# Mutating a minibinder against an HNH nuclease domain-containing protein

The target is an HNH nuclease domain-containing protein from Gammaproteobacteria.

Target sequence: MAIGTVDTKILWGRAGGRCSKPGCDEDLTSLVASGNYVVGEMAHVIGSKPTAARGTPEGGADTYDNLILLCPTHHTHIDKAPEGTYPVEMLHEWKRNHEAEISSAGKATKFENFDKLNIAVARLLASNKATFDAFGPKSEAAQSDPSSNAYLVWELRRIDKILPNNRKILNLIDANEELIEDMQTIRAIEKFRVHVESYEKHVYQRLDSYQLFPNESSEVFA

Starting binder sequence: MEVLSVKQKNGYAIVRLSDGSVYAPLDDPKDDDDEEKEIEVLEVKDKGYIMVVVIKDPKGDKWIVILYKNNKVAFIVDMKDNSY

The two are predicted to dock like this:
């Protein structure tokens, strides 16, 4: 059984495209724009076969819960080290802590006032726009050669830049709710929240339709 | 590694390779269509660690399938999906 596309996208997105080994944090997608390639590896926590590292008679599943995103160096370490060096519980802890760090970005950030919060949010929205313009389906690179690396870069940037940025925006807003008093702004935020949840589902598992980026959000966070 | 065929079933593109198959979502999985349909392969470009496959589904829509050879995992990009 092979690792499914949905599980692959979830793993990469929740890991932010970075190595999950404590202290490494290597960006596993940084080489794509110039015709280079992705170097991240999806390592089995419980080995896929009984004879593999941390193997069991049943073998490890090819699903998100049994996978950890690692750079090639650390993937090699956990698979080639003597038995017991990297037990299942340790790798689950690495995975859990890394993914929590990614998902919690911005949760502890406080701003003096709404204007400062607004600038931080607007900067993240501008980053997403720039990413879309540079790599998206209507970018010059994607239009000029569909079989180039352009669509690989776009898919990776949706997963490792846009989705994490969206989560960070929501975390910044939630951490600073007391600064937001204008009802127009509150309504725009809730529309953006619906968009973020819908778009994430669509990126991980394609939907026929999803909630598009709301115009109100770009107008409020300027 | 070679792309032998691409078929659509149950909302997925099934990319059959010389040494296995890879599944990539094309449609909403809730749209159950259990009949296999042939998908036209327009281009295959081998780029080393990855293989890029341009396909056209039975509705005429084009997709980019990005295959990671070592893990036999695929990403799929709808060429018409231009939002973020």
């Amino acid at each position: 059984m092979a690792i499914g596309t949905v599980d692959t996208k979830i793993l990469w997105g929740r890991a932010g495209g970075r190595c999950s080994k404590p202290g490494c944090d290597e960006d596993l997608t940084s080489l794509v724009a110039s015709g280079n390639y992705v170097v991240g590896e999806m390592a089995h926590v419980i080995g896929s076969k009984p004879t593999a590292a941390r193997g069991t008679p049943e073998g490890g599943a090819d699903t998100y819960d049994n996978l950890i995103l690692l750079c090639p160096t650390h993937h090699t370490h956990i698979d080639k080290a003597p038995e017991g060096t990297y037990p299942v519980e340790m790798l689950h802890e690495w995975k859990r802590n890394h993914e929590a760090e990614i998902s919690s970005a911005g949760k502890a950030t406080k701003f003096e006032n709404f204007d400062k919060l607004n600038i931080a949010v607007a900067r993240l929205l501008a980053s997403n726009k720039a990413t879309f313009d540079a790599f998206g389906p209507k970018s010059e690179a994607a239009q000029s050669d569909p079989s180039s690396n352009a669509y690989l870069v776009w898919e990776l940037r949706r997963i490792d830049k846009i989705l994490p940025n969206n989560r960070k925006i929501l975390n910044l807003i939630d951490a600073n709710e007391e600064l937001i008093e204008d009802m127009q702004t509150i309504r725009a935020i809730e529309k953006f929240r619906v968009h973020v949840e819908s778009y994430e589902k669509h990126v991980y598992q394609r939907l026929d339709s999803y909630q598009l980026f709301p115009n109100e959000s770009s107008e409020v966070f300027a | 590694m070679e792309v032998l065929s691409v078929k659509q079933k149950n909302g997925y593109a099934i990319v059959r390779l010389s040494d296995g198959s890879v599944y990539a979502p094309l449609d909403d999985p809730k749209d159950d269509d259990d009949e296999e349909k042939e998908i036209e392969v327009l281009e295959v470009k081998d780029k080393g660690y990855i293989m890029v496959v341009v396909i056209k589904d039975p509705k005429g829509d084009k997709w980019i399938v990005i295959l990671y050879k070592n893990n036999k995992v695929a990403f799929i990009v709808d060429m018409k999906d231009n939002s973020y």

All structures and effects described here come from computational prediction, not from measurement.

## 1. D28S+Y84F

What does D28S+Y84F do to the starting binder? Predicted binding is reduced, so the start remains the working design. Binder Asp28 lies in a loop near the like-charged target Asp208, while binder Tyr84 rests against target Asn128, Lys129 and Phe132. The mutations remove a charge and a hydroxyl, but the mutant cannot be placed reliably on the target, so contacts offer no explanation.

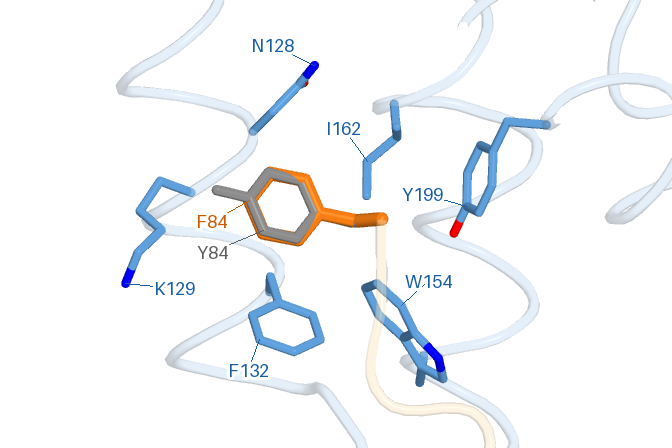
Y84F beside target Asn128, Lys129 and Phe132, with the old side chain gray, the new one orange and target residues blue. Dashes in these pictures mark polar contacts in a single prediction; the text counts only contacts that most of the models share.

## 2. I64W

How does I64W fare in strand 6? It is predicted to be deleterious and is dropped. Binder Ile64 touches target Pro146 and Tyr151, whereas the tryptophan mutant has no dependable bound position. The indole may be too bulky for this spot.

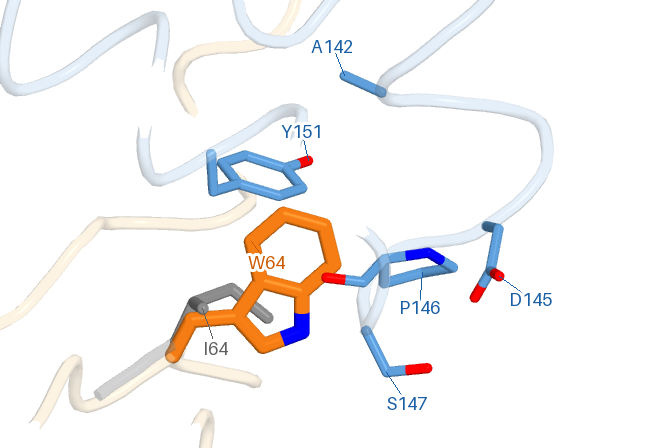
I64W, laid onto the earlier design's pose, near target Pro146, Ser147 and Tyr151.

## 3. I64V

What about I64V at the same position? Predicted binding is improved, and this becomes the working design. Valine, one carbon smaller, keeps target Tyr151 but gives up Pro146. Elsewhere, binder Tyr84 gains a backbone hydrogen bond to target His195. A smaller hydrophobic side chain may let the binder settle more comfortably.

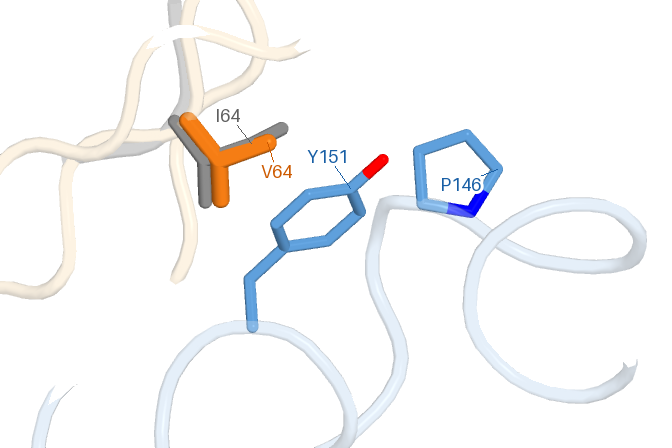
I64V with target Pro146 and Tyr151.

## 4. V52I+W63F

What follows from V52I+W63F? The mutant is predicted to bind more tightly, and both mutations are kept. Binder residue 52, in strand 5, still meets target Ser147, and residue 63, in strand 6, still meets target Arg206. Binder Pro25, Val73 and Asp81 gain packing against target Gln205, Thr5 and Tyr210, respectively, and binder Asp28 no longer lies close to target Asp208. This suggests a better overall fit, though neither mutation can be credited alone.

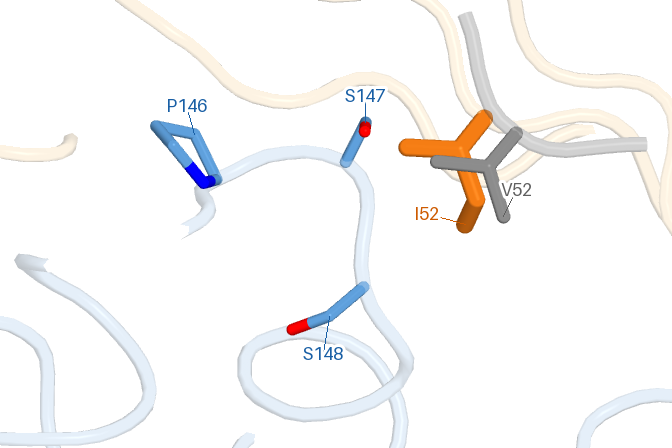
V52I with target Pro146, Ser147 and Ser148.

## 5. Y49N+I52K

How does the design respond to Y49N+I52K? Predicted binding is greatly reduced, and the pair is discarded. Binder loop residue 49 exchanges packing against target Tyr37 for a glancing contact with Val38. Binder Lys52 hydrogen-bonds to target Asn149 and the backbone of Ser147 and Ser148, but binder Glu43 and Lys47 lose contacts with that same loop. The new polar contacts may come at the expense of existing ones.

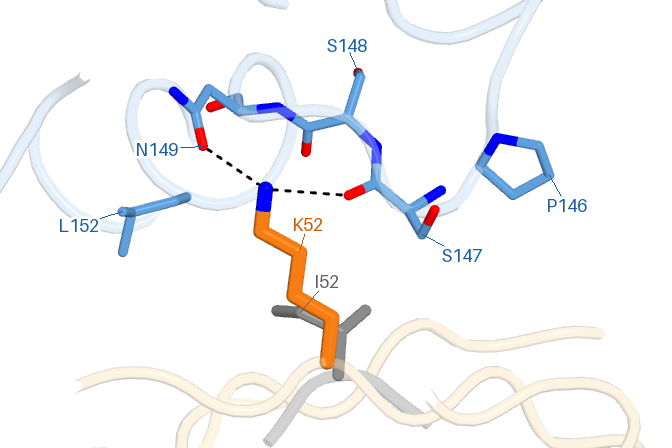
I52K with target Ser147, Ser148 and Asn149.

## 6. Y68F+K80N

What is the effect of Y68F+K80N? It is computed to be favorable and joins the working design. In strand 6, binder Tyr68 only grazes target Leu152 and Leu156, whereas Phe68 packs against Leu152. Removing the hydroxyl plausibly suits this nonpolar patch. Binder residue 80 just brushes target Lys138 either way, but nearby Met79 gains a backbone hydrogen bond to target Gln143, and binder Val77 and Asp81 reach target Pro137. Either mutation could contribute.

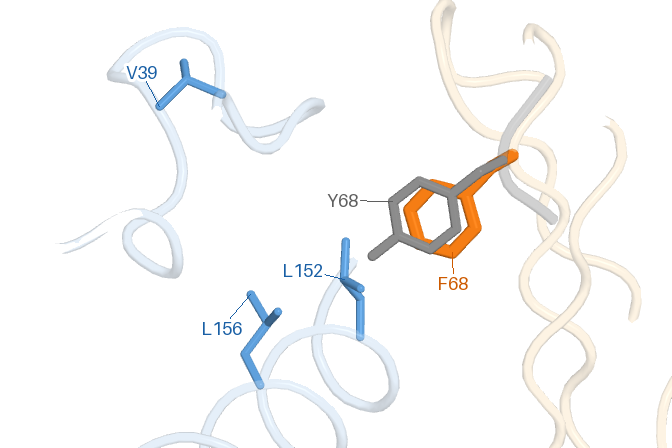
Y68F with target Val39, Leu152 and Leu156.

## 7. N80K+N82D

What happens with N80K+N82D in the binder's terminal loop? The pair is expected to hurt and is not kept. Binder Lys80 finds no steady partner, while Asp82 lies against target Lys138 as asparagine does, without a salt bridge. The recently gained contacts of binder Val77 and Met79 with target Pro137 and Gln143 disappear, hinting that Asn80 supports the loop's shape.

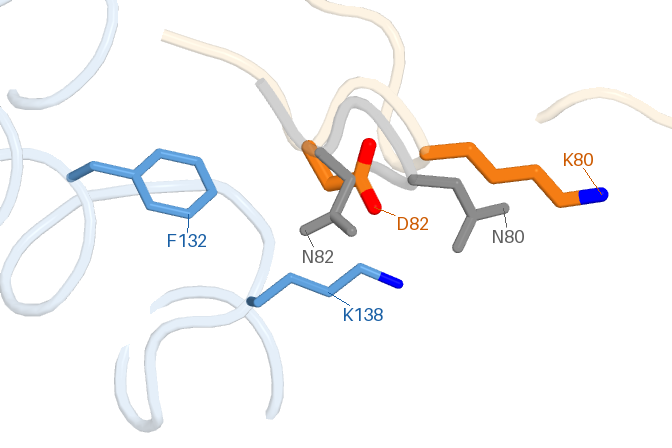
N80K+N82D with target Phe132 and Lys138.

## 8. Y49K+M79V

How does Y49K+M79V compare? This mutant is predicted to bind more weakly, so the working design stands. Binder residue 49 shifts from target Tyr37 to Asn36. Binder Val79 retains target Tyr151 but lacks methionine's contact with Pro146 and backbone hydrogen bond to Gln143. A short, branched side chain may fit this loop poorly, although Y49K could also be responsible.

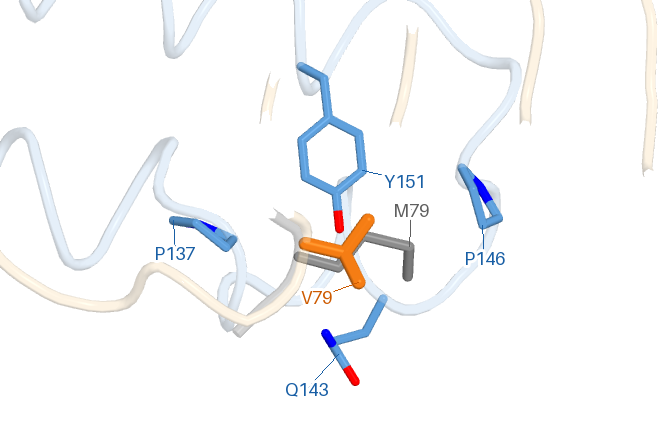
M79V with target Gln143, Pro146 and Tyr151.

## 9. V64L+Y84Q

What does V64L+Y84Q do? It is computed to be strongly unfavorable and is set aside. Binder Val64 ordinarily contacts target Tyr151, and binder Tyr84 sits among target Asn128, Lys129, Phe132 and Phe213. No reliable complex emerges for the mutant, so crowding by leucine and loss of the aromatic ring are only possible causes.

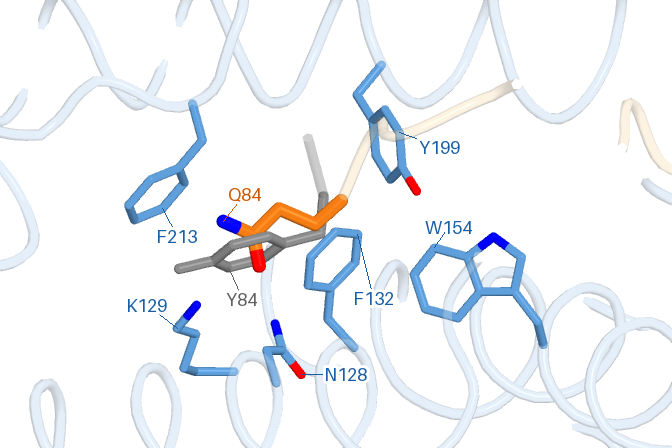
Y84Q with target Asn128, Lys129, Phe132 and Phe213.

## 10. D27L+S83M

What comes of D27L+S83M? The pair is predicted to be beneficial and is carried forward. Binder Leu27 removes a negative charge beside target Asp208 and makes a backbone hydrogen bond to target Arg206. Binder Ser83 contacts target Tyr210, Leu212 and Phe213, while Met83 nestles among target Ser198, Tyr199, His202 and Tyr210. Less repulsion and more nonpolar packing in these two loops may outweigh the lost salt bridge between binder Asp78 and target Arg206.

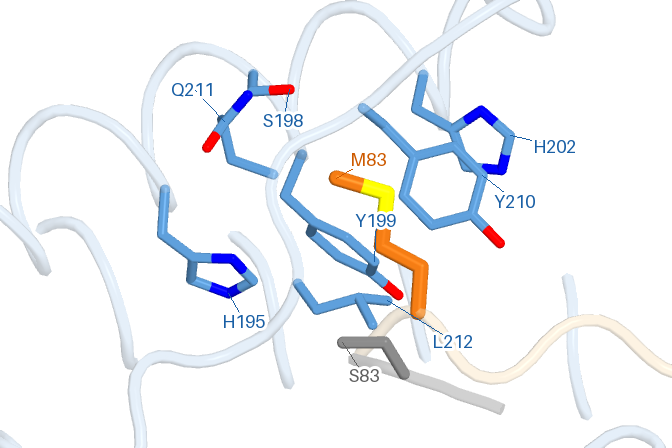
S83M with target Ser198, Tyr199, His202 and Tyr210.

## 11. I50V+I76Q

How does I50V+I76Q fare in strands 5 and 7? Predicted binding is sharply reduced, and neither mutation is kept. Binder residue 50 loses its faint contacts with target Asn149 and Leu152, while binder Gln76 only skims target Glu155 and Arg206. Both isoleucines are marginal to the interface, so the contacts do not explain so large an effect.

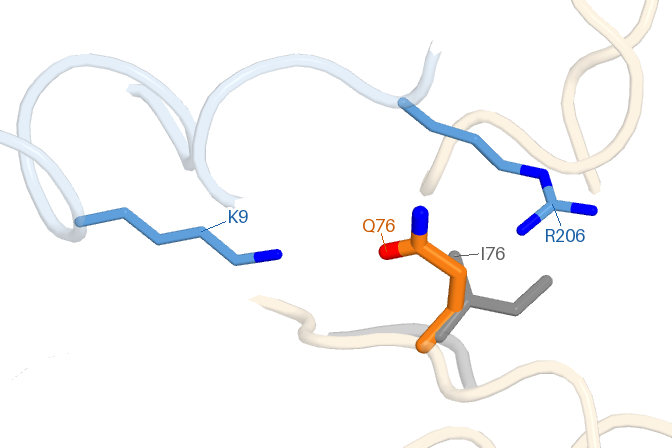
I76Q with target Lys9 and Arg206.

## 12. V64F+F75M

What results from V64F+F75M? It is predicted to be highly deleterious and is dropped. Binder Val64 touches target Tyr151, and binder Phe75, in strand 7, spans target Thr5, Lys9, Leu152 and Glu155. The mutant's placement is uncertain. Excess bulk at 64 would agree with I64W, but losing the ring at 75 may also matter.

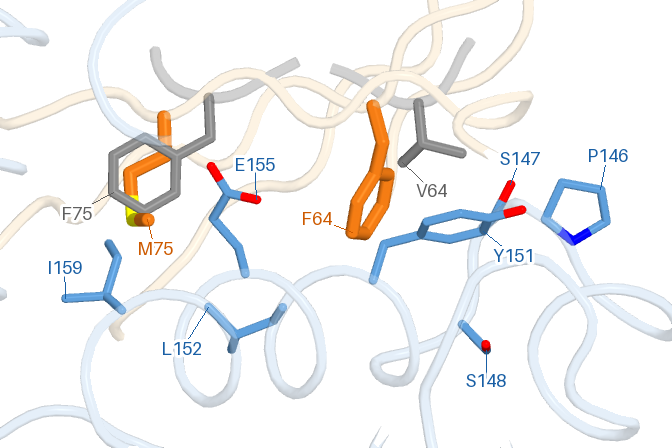
V64F+F75M with target Pro146, Tyr151, Leu152 and Glu155.

## 13. Y49I+F75W

What about Y49I+F75W? Predicted binding is reduced, leaving the working design in place. Binder Trp75 hydrogen-bonds to target Thr8 and extends to Leu156 and Ile159. However, binder residue 49 loses target Gly35, and binder Ile66 and Phe68 lose target Tyr151 and Val39, respectively. The larger ring's gains may be outweighed by these losses.

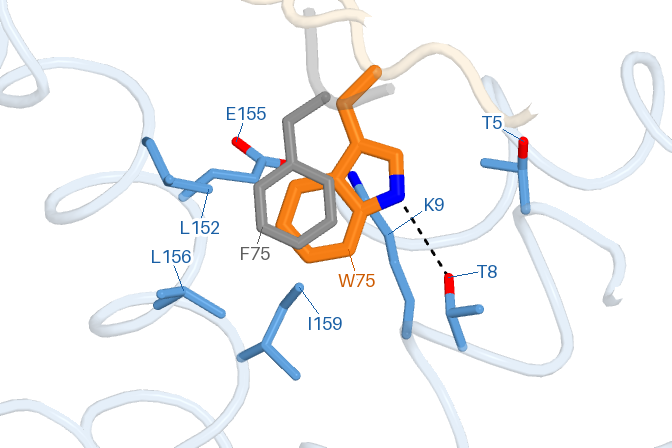
F75W with target Thr8, Leu152, Leu156 and Ile159.

## 14. Y49L+F68V

How does Y49L+F68V affect the design? It is expected to hurt considerably and is discarded. Binder Leu49 lacks tyrosine's contact with target Gly35. Binder Val68 merely grazes target Val38, apparently too short to bridge Val39 and Leu152 as phenylalanine does. The backbone hydrogen bond between binder Ala74 and target Thr5 also disappears.

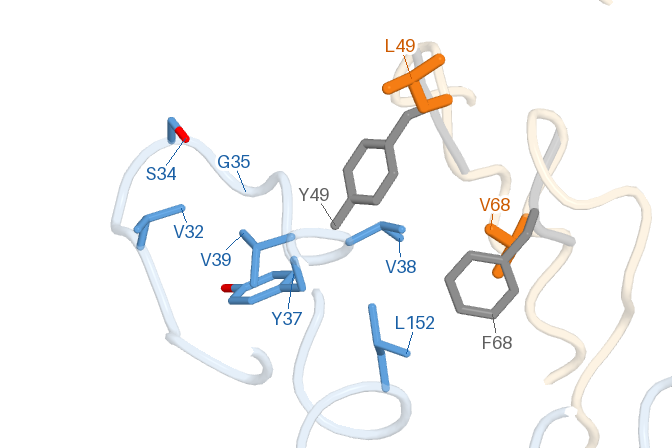
Y49L+F68V with target Gly35, Val38, Val39 and Leu152.

## 15. F68R

What does F68R do on its own? The mutant is predicted to bind much more weakly and is not adopted. Binder Arg68 lies against target Val38 instead of Val39 and Leu152. A charged, flexible side chain probably substitutes poorly for a ring on this hydrophobic surface.

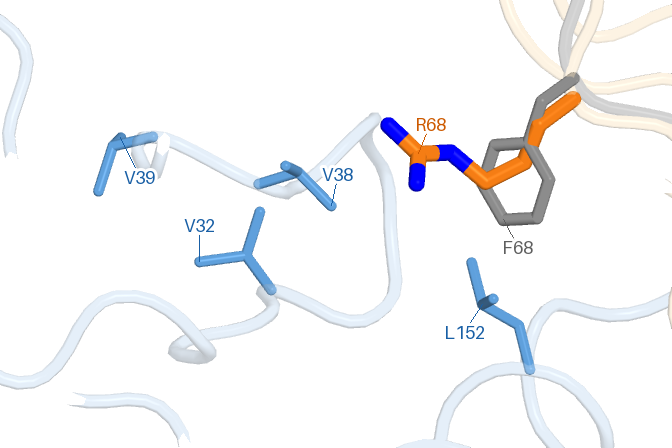
F68R with target Val38, Val39 and Leu152.

## What this target wants from a binder

The best design is mutant 10, which carries D27L+V52I+W63F+I64V+Y68F+K80N+S83M. Its interface is modelled with confidence, and its predicted binding is greatly improved over the start.

Final sequence: MEVLSVKQKNGYAIVRLSDGSVYAPLLDPKDDDDEEKEIEVLEVKDKGYIMIVVIKDPKGDKFVVILFKNNKVAFIVDMNDNMY

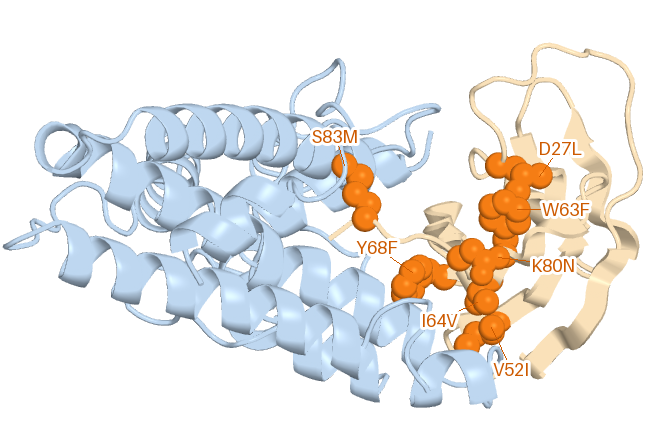
The final complex, with the target pale blue, the binder pale orange and side chains that differ from the start as orange spheres.

The predictions favor a hydrophobic binder face against target Tyr151 and Leu152, with a small valine at 64 and phenylalanines at 68 and 75. Positions 64 and 68 have support from single mutations, while the other preferences rest on paired mutations or contacts alone.

In the binder's terminal loop, they favor Met79 against target Pro146 and Tyr151, a neutral Asn80, a long nonpolar Met83 beside target Tyr199, and Tyr84 against target Phe132. Binder Asp81, never varied, supplies a salt bridge to target Arg158. Near target Asp208, an uncharged binder residue 27 appears preferable.

The predictions argue against side chains larger than valine at binder position 64 and against arginine or valine at 68. They also suggest caution about replacing binder Tyr49 or Phe75, or putting polar residues at 52 and 76, even where a new side chain adds hydrogen bonds.